Interviewer: The target is a VRR-NUC domain-containing protein: MTYAKRVDLNHQEVVKTLRLLGASVFDASRMGLGFPDLVVGYKQKTVLVEIKSSEQKKFTQAQLKFMENWNGSTVIRINDVEGAIRLIKVLDM

The starting nanobody, numbered sequentially along its chain, is: DVQLVESGGGLVQPGGSLRLSCAASESTLGLYDMAWYRQGPGEQRELVAVIWTSGKTNYADSVKGRFTISRDNAKNMVYLLMSNLRPEDTAVYYCNRLTSGPWGQGTQVTVSS

Backbone model:
């Protein structure tokens, strides 16, 4: 399995998990300009989510610029399915 | 790339208080939403409290009104002040970035009469 295909599968599994847990997910990964990968709605809350394949992956300069100018909550970082599950538990609080 | 070290646990009687500390190895802790989790014997790790980079906080229903999460970004510290402790609060407590990051060893809190 190639690196690029593994990243695509992780992205798909994160989105699938969020939806299975009851979240609305809009995939914004093609927006560019540092905009996060996902817009996630859950129990009348909306958050921005960036999917990174590992803890070591850093935000790009475009992403950092977006975050610097963003007046909402932070962009939430998720690495995998476990991160998606943790996010829903946070939003349930 | 960040190491998180929990401390401040111990043995306390019901009704007592403890303050847990979480020290980060890097100066960028303020860029992350942070949380405390706990894991009781034979149980899964559960989310206890959240502090967002904005300073807003959220709590599990089981600890609302008794626990307070706070942060000191200048010192790269996150805290959990626990008051009116009950036996069911007995657990290993972990701090972590809200949805990602490696786990530390935690700090044991034991509430027993």
């Amino acid at each position: 399995m190639t690196y690029a295909k593994r990243v695509d599968l992780n992205h798909q599994e994160v989105v699938k998990t969020l939806r299975l847990l009851g979240a609305s997910v809009f995939d914004a990964s093609r927006m560019g300009l540092g905009f996060p990968d996902l817009v996630v709605g859950y129990k009348q809350k909306t958050v921005l989510v960036e999917i990174k394949s590992s803890e070591q992956k850093k935000f790009t300069q475009a992403q950092l610029k977006f975050m610097e100018n963003w007046n909402g909550s932070t962009v939430i970082r998720i690495n995998d399915v476990e991160g998606a599950i943790r996010l829903i538990k946070v939003l349930d609080m | 790339d960040v190491q998180l070290v929990e401390s401040g646990g111990g043995l306390v009687q019901p009704g007592g208080s403890l303050r847990l500390s979480c020290a980060a190895s890097e100066s960028t802790l303020g860029l992350y939403d942070m949380a405390w989790y706990r894991q009781g014997p034979g149980e899964q790790r559960e989310l206890v409290a959240v502090i967002w980079t904005s300073g807003k906080t959220n709590y599990a229903d089981s600890v609302k009104g008794r626990f307070t999460i706070s942060r000191d970004n200048a010192k790269n510290m996150v805290y959990l002040l626990m008051s009116n402790l009950r036996p069911e609060d007995t657990a290993v407590y972990y701090c972590n970035r809200l949805t990602s990051g490696p786990w530390g060893q935690g700090t044991q809190v034991t509430v027993s009469s």

Where do they meet?

Designer: On a target helix bearing Arg86, Leu87, Lys89 and Val90, the strand from Ile76 to Ile78, and loop residues including Thr74 and Met93. The nanobody's CDR2 covers Ile76, Val90 and Met93, while CDR3 and the framework gather around Arg86. Every structure and binding effect here is computed, not measured.

Interviewer: What do p.Asp33His and p.Gly101Tyr do to the nanobody?

Designer: This mutant is a far poorer predicted binder, with no reliable placement on the target. Originally, Asp33 in CDR1 hydrogen-bonds to target Thr74, and the backbone of Gly101 in CDR3 to target Glu55. Either new ring might crowd the interface. The starting design remains the current lead.

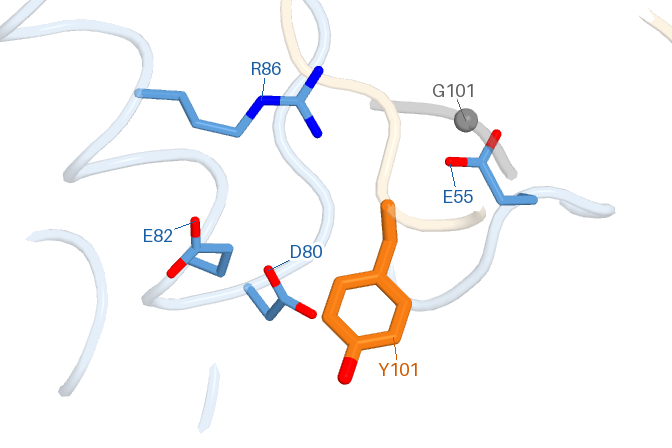
p.Gly101Tyr overlaid on the earlier pose near target Glu55, Asp80, Glu82 and Arg86, with the old side chain gray, the new orange and the target blue. These views use one predicted model apiece and draw its polar contacts as dashes; some don't hold up in repeat predictions, and the text doesn't count them.

Interviewer: What about p.Asn58Ser with p.Ser100Leu?

Designer: Predicted binding is stronger, and this becomes the current lead. In CDR3, Ser100 only grazes the target, whereas leucine lies against its Arg77 and Ile78 and makes a backbone hydrogen bond to Arg86. Position 58 in CDR2 keeps touching target Met93. The added nonpolar contact plausibly outweighs the hydrogen bonds lost by nanobody Asp33 and Tyr37, though neither change is tested alone.

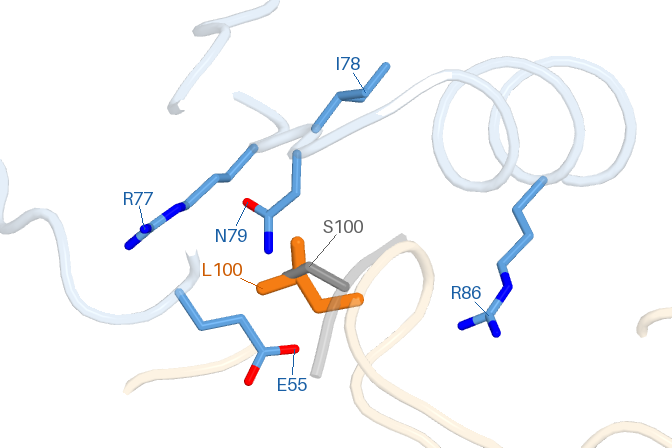
p.Ser100Leu beside target Glu55, Arg77, Ile78, Asn79 and Arg86.

Interviewer: And p.Gly30Ser with p.Lys56Arg?

Designer: The prediction is essentially unchanged, so neither is kept. These positions, in CDR1 and CDR2, make no lasting contact with the target before or after.

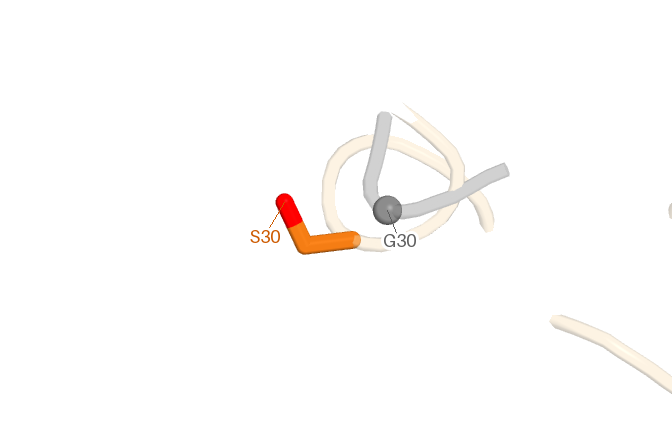
p.Gly30Ser, with no target residue close enough to draw.

Interviewer: How does p.Asp33Gln with p.Leu100Ser fare?

Designer: It comes out far behind in the prediction, without a dependable pose. Serine removes the side chain that lies on target Arg77 and Ile78. Yet the starting design docks with Ser100, so glutamine, replacing an aspartate that skims target Thr74, may share the blame.

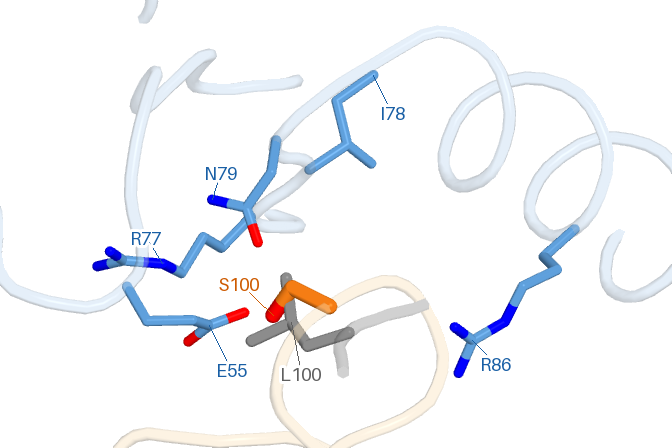
p.Leu100Ser near target Glu55, Arg77, Ile78, Asn79 and Arg86.

Interviewer: What happens with p.Thr28Asn, p.Ser54Asp and p.Lys56Arg?

Designer: The modelled interface improves, and all three enter the current lead. Asp54 in CDR2 now brushes target Thr74, and nanobody Asp33 regains its hydrogen bond to that threonine. Positions 28 and 56 stay clear of the target. Arg56 also appears in the earlier neutral pair, so the other two changes are likelier contributors.

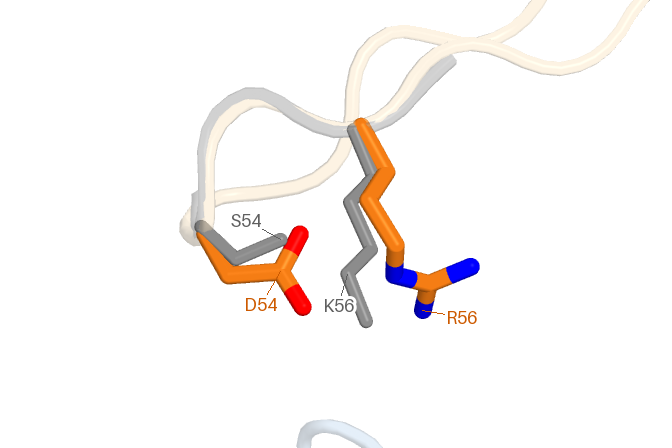
p.Ser54Asp and p.Lys56Arg, with no target residue within drawing range.

Interviewer: Suppose CDR2 takes p.Thr53Asn and p.Tyr59Phe?

Designer: Predicted binding stays level, and the current lead stands. Asn53 sits more closely against target Thr74 than threonine does, to no evident benefit. Position 59 only skims target Met93 with or without its hydroxyl.

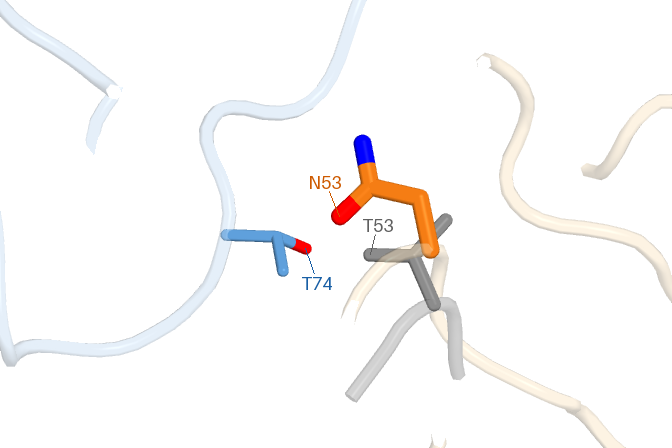
p.Thr53Asn beside target Thr74.

Interviewer: And p.Thr53Ser with p.Tyr59His?

Designer: That pair is predicted to impair binding and is dropped. Both positions keep their faint contacts, with target Thr74 and Met93 respectively, but Asn96 in CDR3 loses its hydrogen bond to target Arg86. The local contacts don't explain that distant loss.

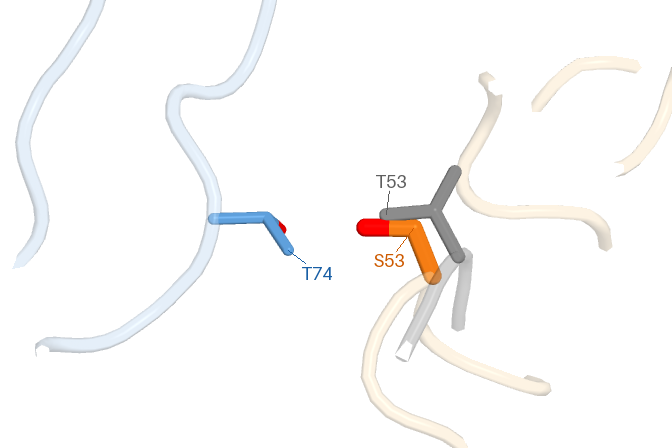
p.Thr53Ser next to target Thr74.

Interviewer: What comes of p.Ser58Phe with p.Leu98Arg?

Designer: Predicted binding is much weaker, and the nanobody docks differently. Phe58 leaves target Met93 for Ile76, Ile78, Arg86 and Leu87. In CDR3, Leu98 rests on target Val90, but arginine instead hydrogen-bonds to target Asn71. A charge probably suits the valine poorly, and the new ring may compete for the nonpolar patch. Neither change stays.

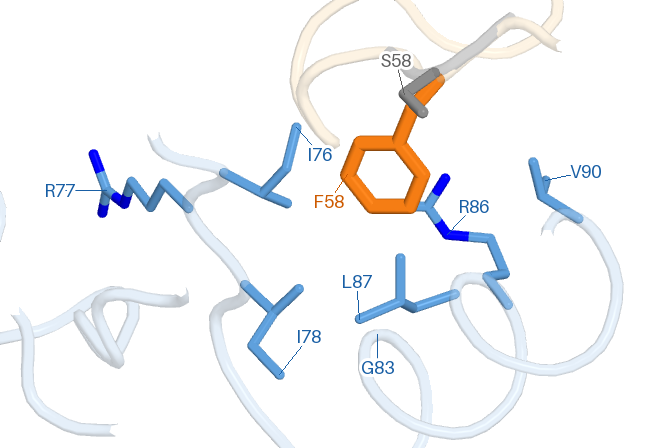
p.Ser58Phe, with the old binder overlaid on the new pose, among target Ile76, Arg77, Ile78, Gly83, Arg86, Leu87 and Val90.

Interviewer: How about p.Leu31Asp with p.Thr53Ser?

Designer: This is a better predicted binder and becomes the current lead. Leu31 in CDR1 has no stable contact, while Asp31 forms a backbone hydrogen bond with target Arg77, whose positive charge may also favor an acid nearby. Framework Leu47 gains contact with target Lys89, although Asp33 loses its bond to target Thr74. Ser53 still just grazes that threonine, so Asp31 seems the likelier cause.

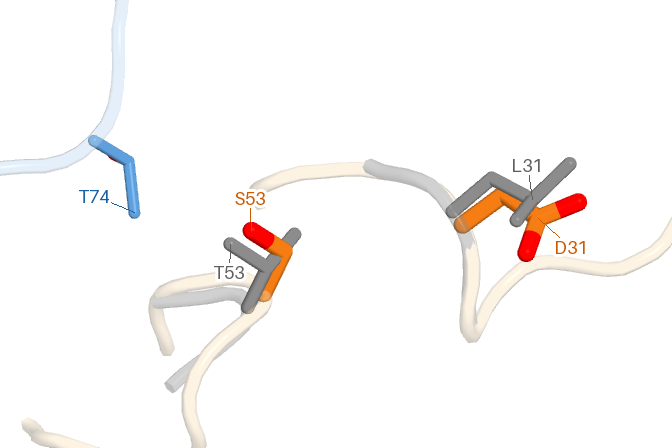
p.Thr53Ser and p.Leu31Asp, with target Thr74.

Interviewer: What of p.Ser53Arg, p.Ser58Phe and p.Leu98Tyr?

Designer: The modelled interface deteriorates sharply, leaving no credible pose, and the current lead holds. Side chains at target Thr74, Met93 and Val90 all grow at once. Crowding is a reasonable guess, but it can't be pinned on one position.

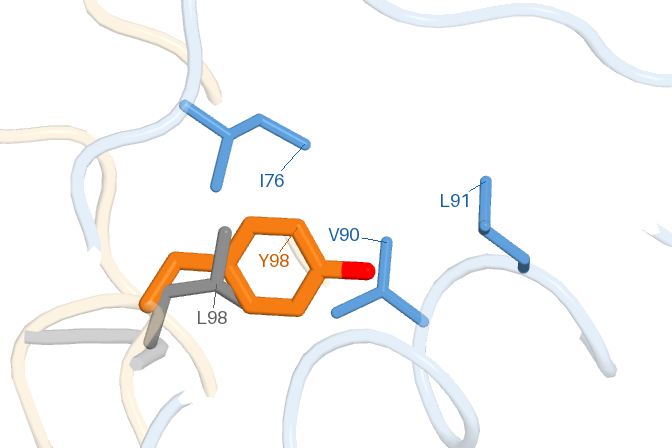
p.Leu98Tyr overlaid on the earlier pose, near target Ile76, Val90 and Leu91.

Interviewer: And p.Ser53Phe, p.Asp54Gln and p.Leu98Tyr?

Designer: These are predicted to impair binding severely, with no convincing placement, so none is kept. Asp54, which now lies against target Thr74, gives way to a longer, neutral residue with a bulky neighbor. Tyrosine again replaces the leucine on target Val90, making it a shared suspect.

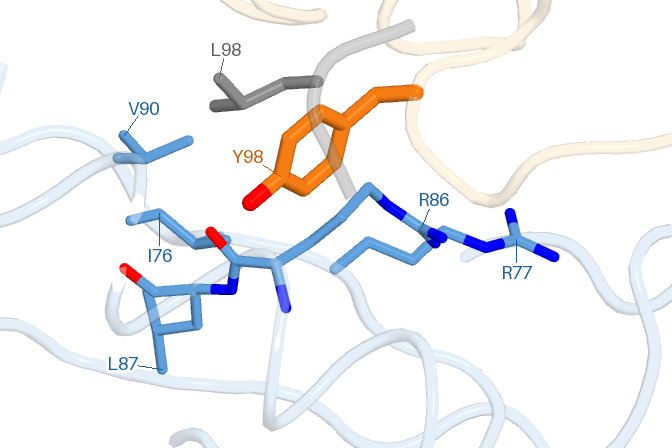
p.Leu98Tyr among target Ile76, Arg77, Arg86, Leu87 and Val90.

Interviewer: Where do p.Asp31Lys, p.Asp33Asn and p.Arg56Lys land?

Designer: Far behind the current lead in the prediction. Lys31 loses the backbone bond to target Arg77, perhaps because like charges repel. Asn33 only skims the target from Thr74 to Ile76, and Lys56 gives up a faint touch on its Gly72 and Ser73. Nanobody Leu47 also parts from target Lys89.

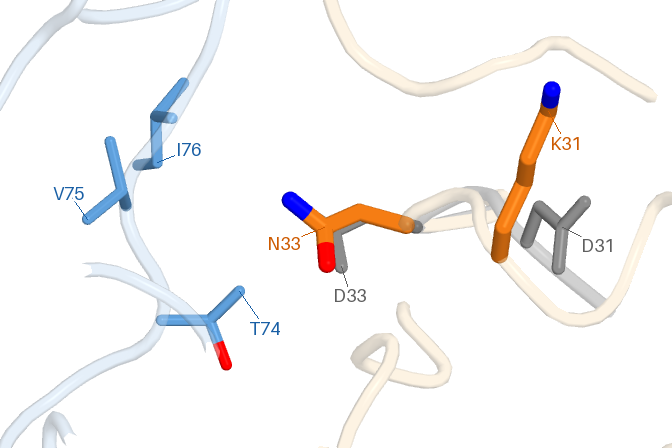
p.Asp33Asn and p.Asp31Lys, with target Thr74, Val75 and Ile76.

Interviewer: What do p.Tyr32Glu and p.Asp54Gly give?

Designer: A poorer predicted binder, which is set aside. Tyr32 in CDR1 lies against target Arg77, but glutamate hardly reaches it, so an opposite charge apparently doesn't guarantee a good partner. Gly54 loses target Thr74. In CDR3, Arg97 moves near the like-charged target Arg77, and hydrogen bonds to target Arg86 shift from Asn96 to Tyr37 and the Arg97 backbone.

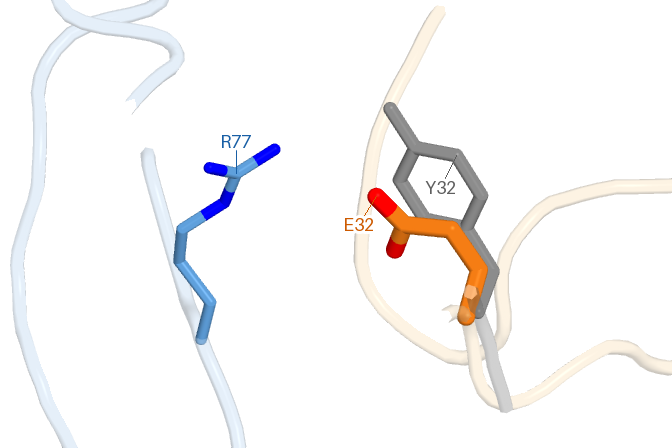
p.Tyr32Glu beside target Arg77.

Interviewer: How does p.Ser53Asn with p.Tyr59Phe compare?

Designer: It comes out about even in the prediction, and neither is adopted. The light contacts with target Thr74 and Met93 persist, again suggesting that these edge positions tolerate modest swaps.

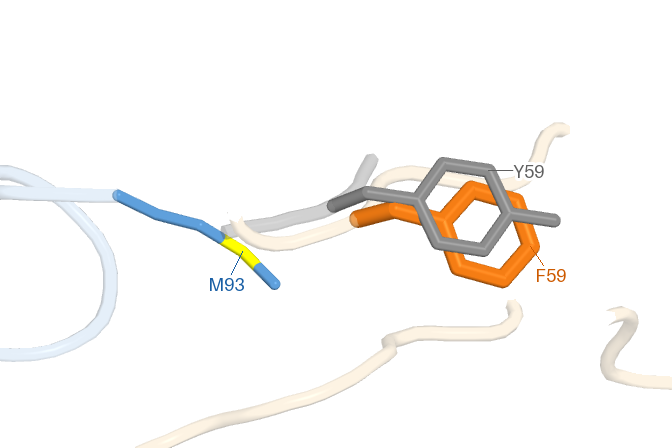
p.Tyr59Phe near target Met93.

Interviewer: What about p.Tyr59Met, p.Leu98Phe and p.Leu100Glu?

Designer: Predicted binding is far weaker, so the current lead stays. Phe98 spreads from target Val90 onto Ile76, Arg86 and Leu87. Glu100 forms a salt bridge with target Arg86 but abandons Arg77 and Ile78, while Met59 still skims Met93. Meanwhile nanobody Arg45 and Leu47 lose target Lys89, and Val50 loses target Met93. The CDR3 gains seem to come at the expense of the wider fit.

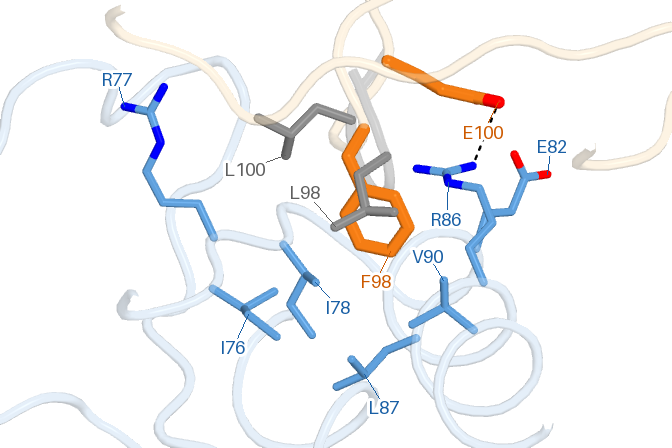
p.Leu98Phe and p.Leu100Glu among target Ile76, Arg77, Ile78, Glu82, Arg86, Leu87 and Val90.

Interviewer: And p.Val50Met, p.Ser58Met and p.Asn96Thr?

Designer: The mutant is a much poorer predicted binder, lacks a trustworthy pose and is discarded. Val50 and Ser58 in CDR2 both touch target Met93, where two long methionines may not fit. Threonine also replaces the amide that hydrogen-bonds to target Arg86.

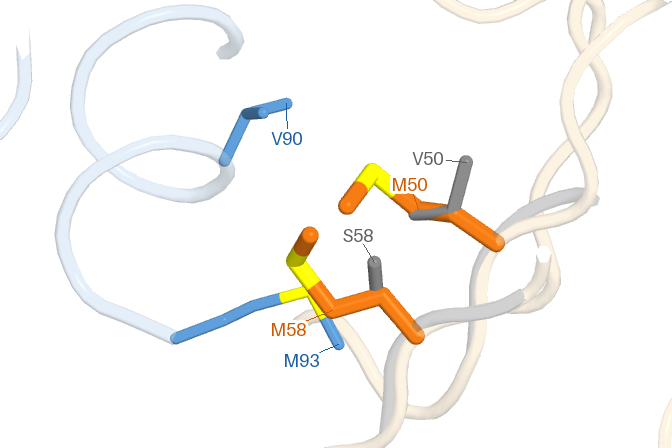
p.Ser58Met and p.Val50Met overlaid on the earlier pose, near target Val90 and Met93.

Interviewer: What follows from p.Trp52Phe, p.Ser53Thr and p.Ser58Asn?

Designer: The modelled interface deteriorates, and none is retained. Trp52 in CDR2 spans target Ile76 and Val90, whereas phenylalanine only brushes Thr74 and Val90. The other two changes restore starting residues with contacts unaltered, so the smaller ring is the likeliest cause.

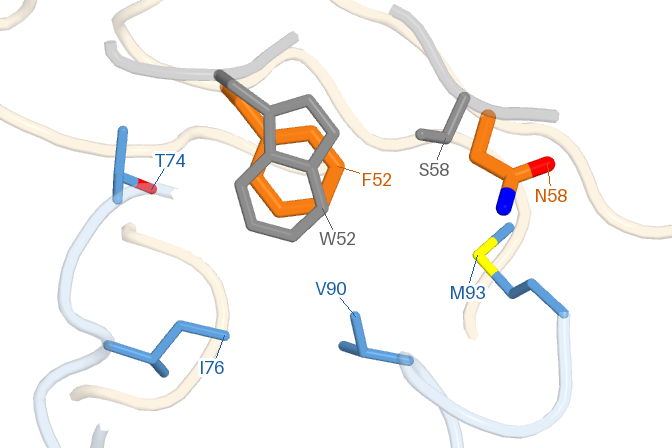
p.Trp52Phe and p.Ser58Asn near target Thr74, Ile76, Val90 and Met93.

Interviewer: Which design is best overall?

Designer: The one carrying p.Thr28Asn, p.Leu31Asp, p.Thr53Ser, p.Ser54Asp, p.Lys56Arg, p.Asn58Ser and p.Ser100Leu. Its predicted binding is far stronger than the starting design's, with moderate confidence in the interface.

Its sequence is: DVQLVESGGGLVQPGGSLRLSCAASESNLGDYDMAWYRQGPGEQRELVAVIWSDGRTSYADSVKGRFTISRDNAKNMVYLLMSNLRPEDTAVYYCNRLTLGPWGQGTQVTVSS

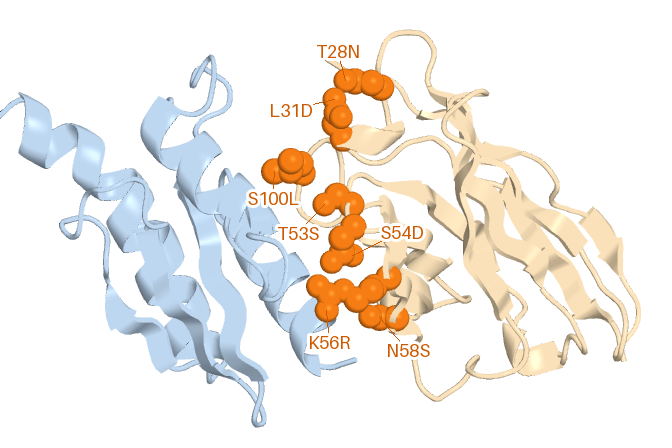
The whole final complex, with the target pale blue, the nanobody pale orange and side chains that differ from the start as orange spheres.

Interviewer: So what does this target want from a binder?

Designer: The predictions favor well-fitted nonpolar cover: Trp52 over target Ile76 and Val90, Leu98 on Val90, Leu100 on Arg77 and Ile78, and compact Val50 and Ser58 beside Met93. Thr99, never varied, sits centrally against target Ile76, Arg86 and Leu87.

They also favor partners for the target's arginines. Asp31 and Tyr32 meet Arg77, while Arg86 takes hydrogen bonds from Asn96 and the CDR3 backbone and lies against framework Tyr37 and Trp103. Nanobody Arg45 and Leu47 hold target Lys89, and Asp54 rests on target Thr74.

They disfavor replacing nanobody Asp33 or Leu98, shrinking Trp52, adding bulk at 50, 53, 58 or 101, and placing a positive charge at 31 or an acid at 32 or 100. Because the changes come in groups, each of these single-position preferences is an inference.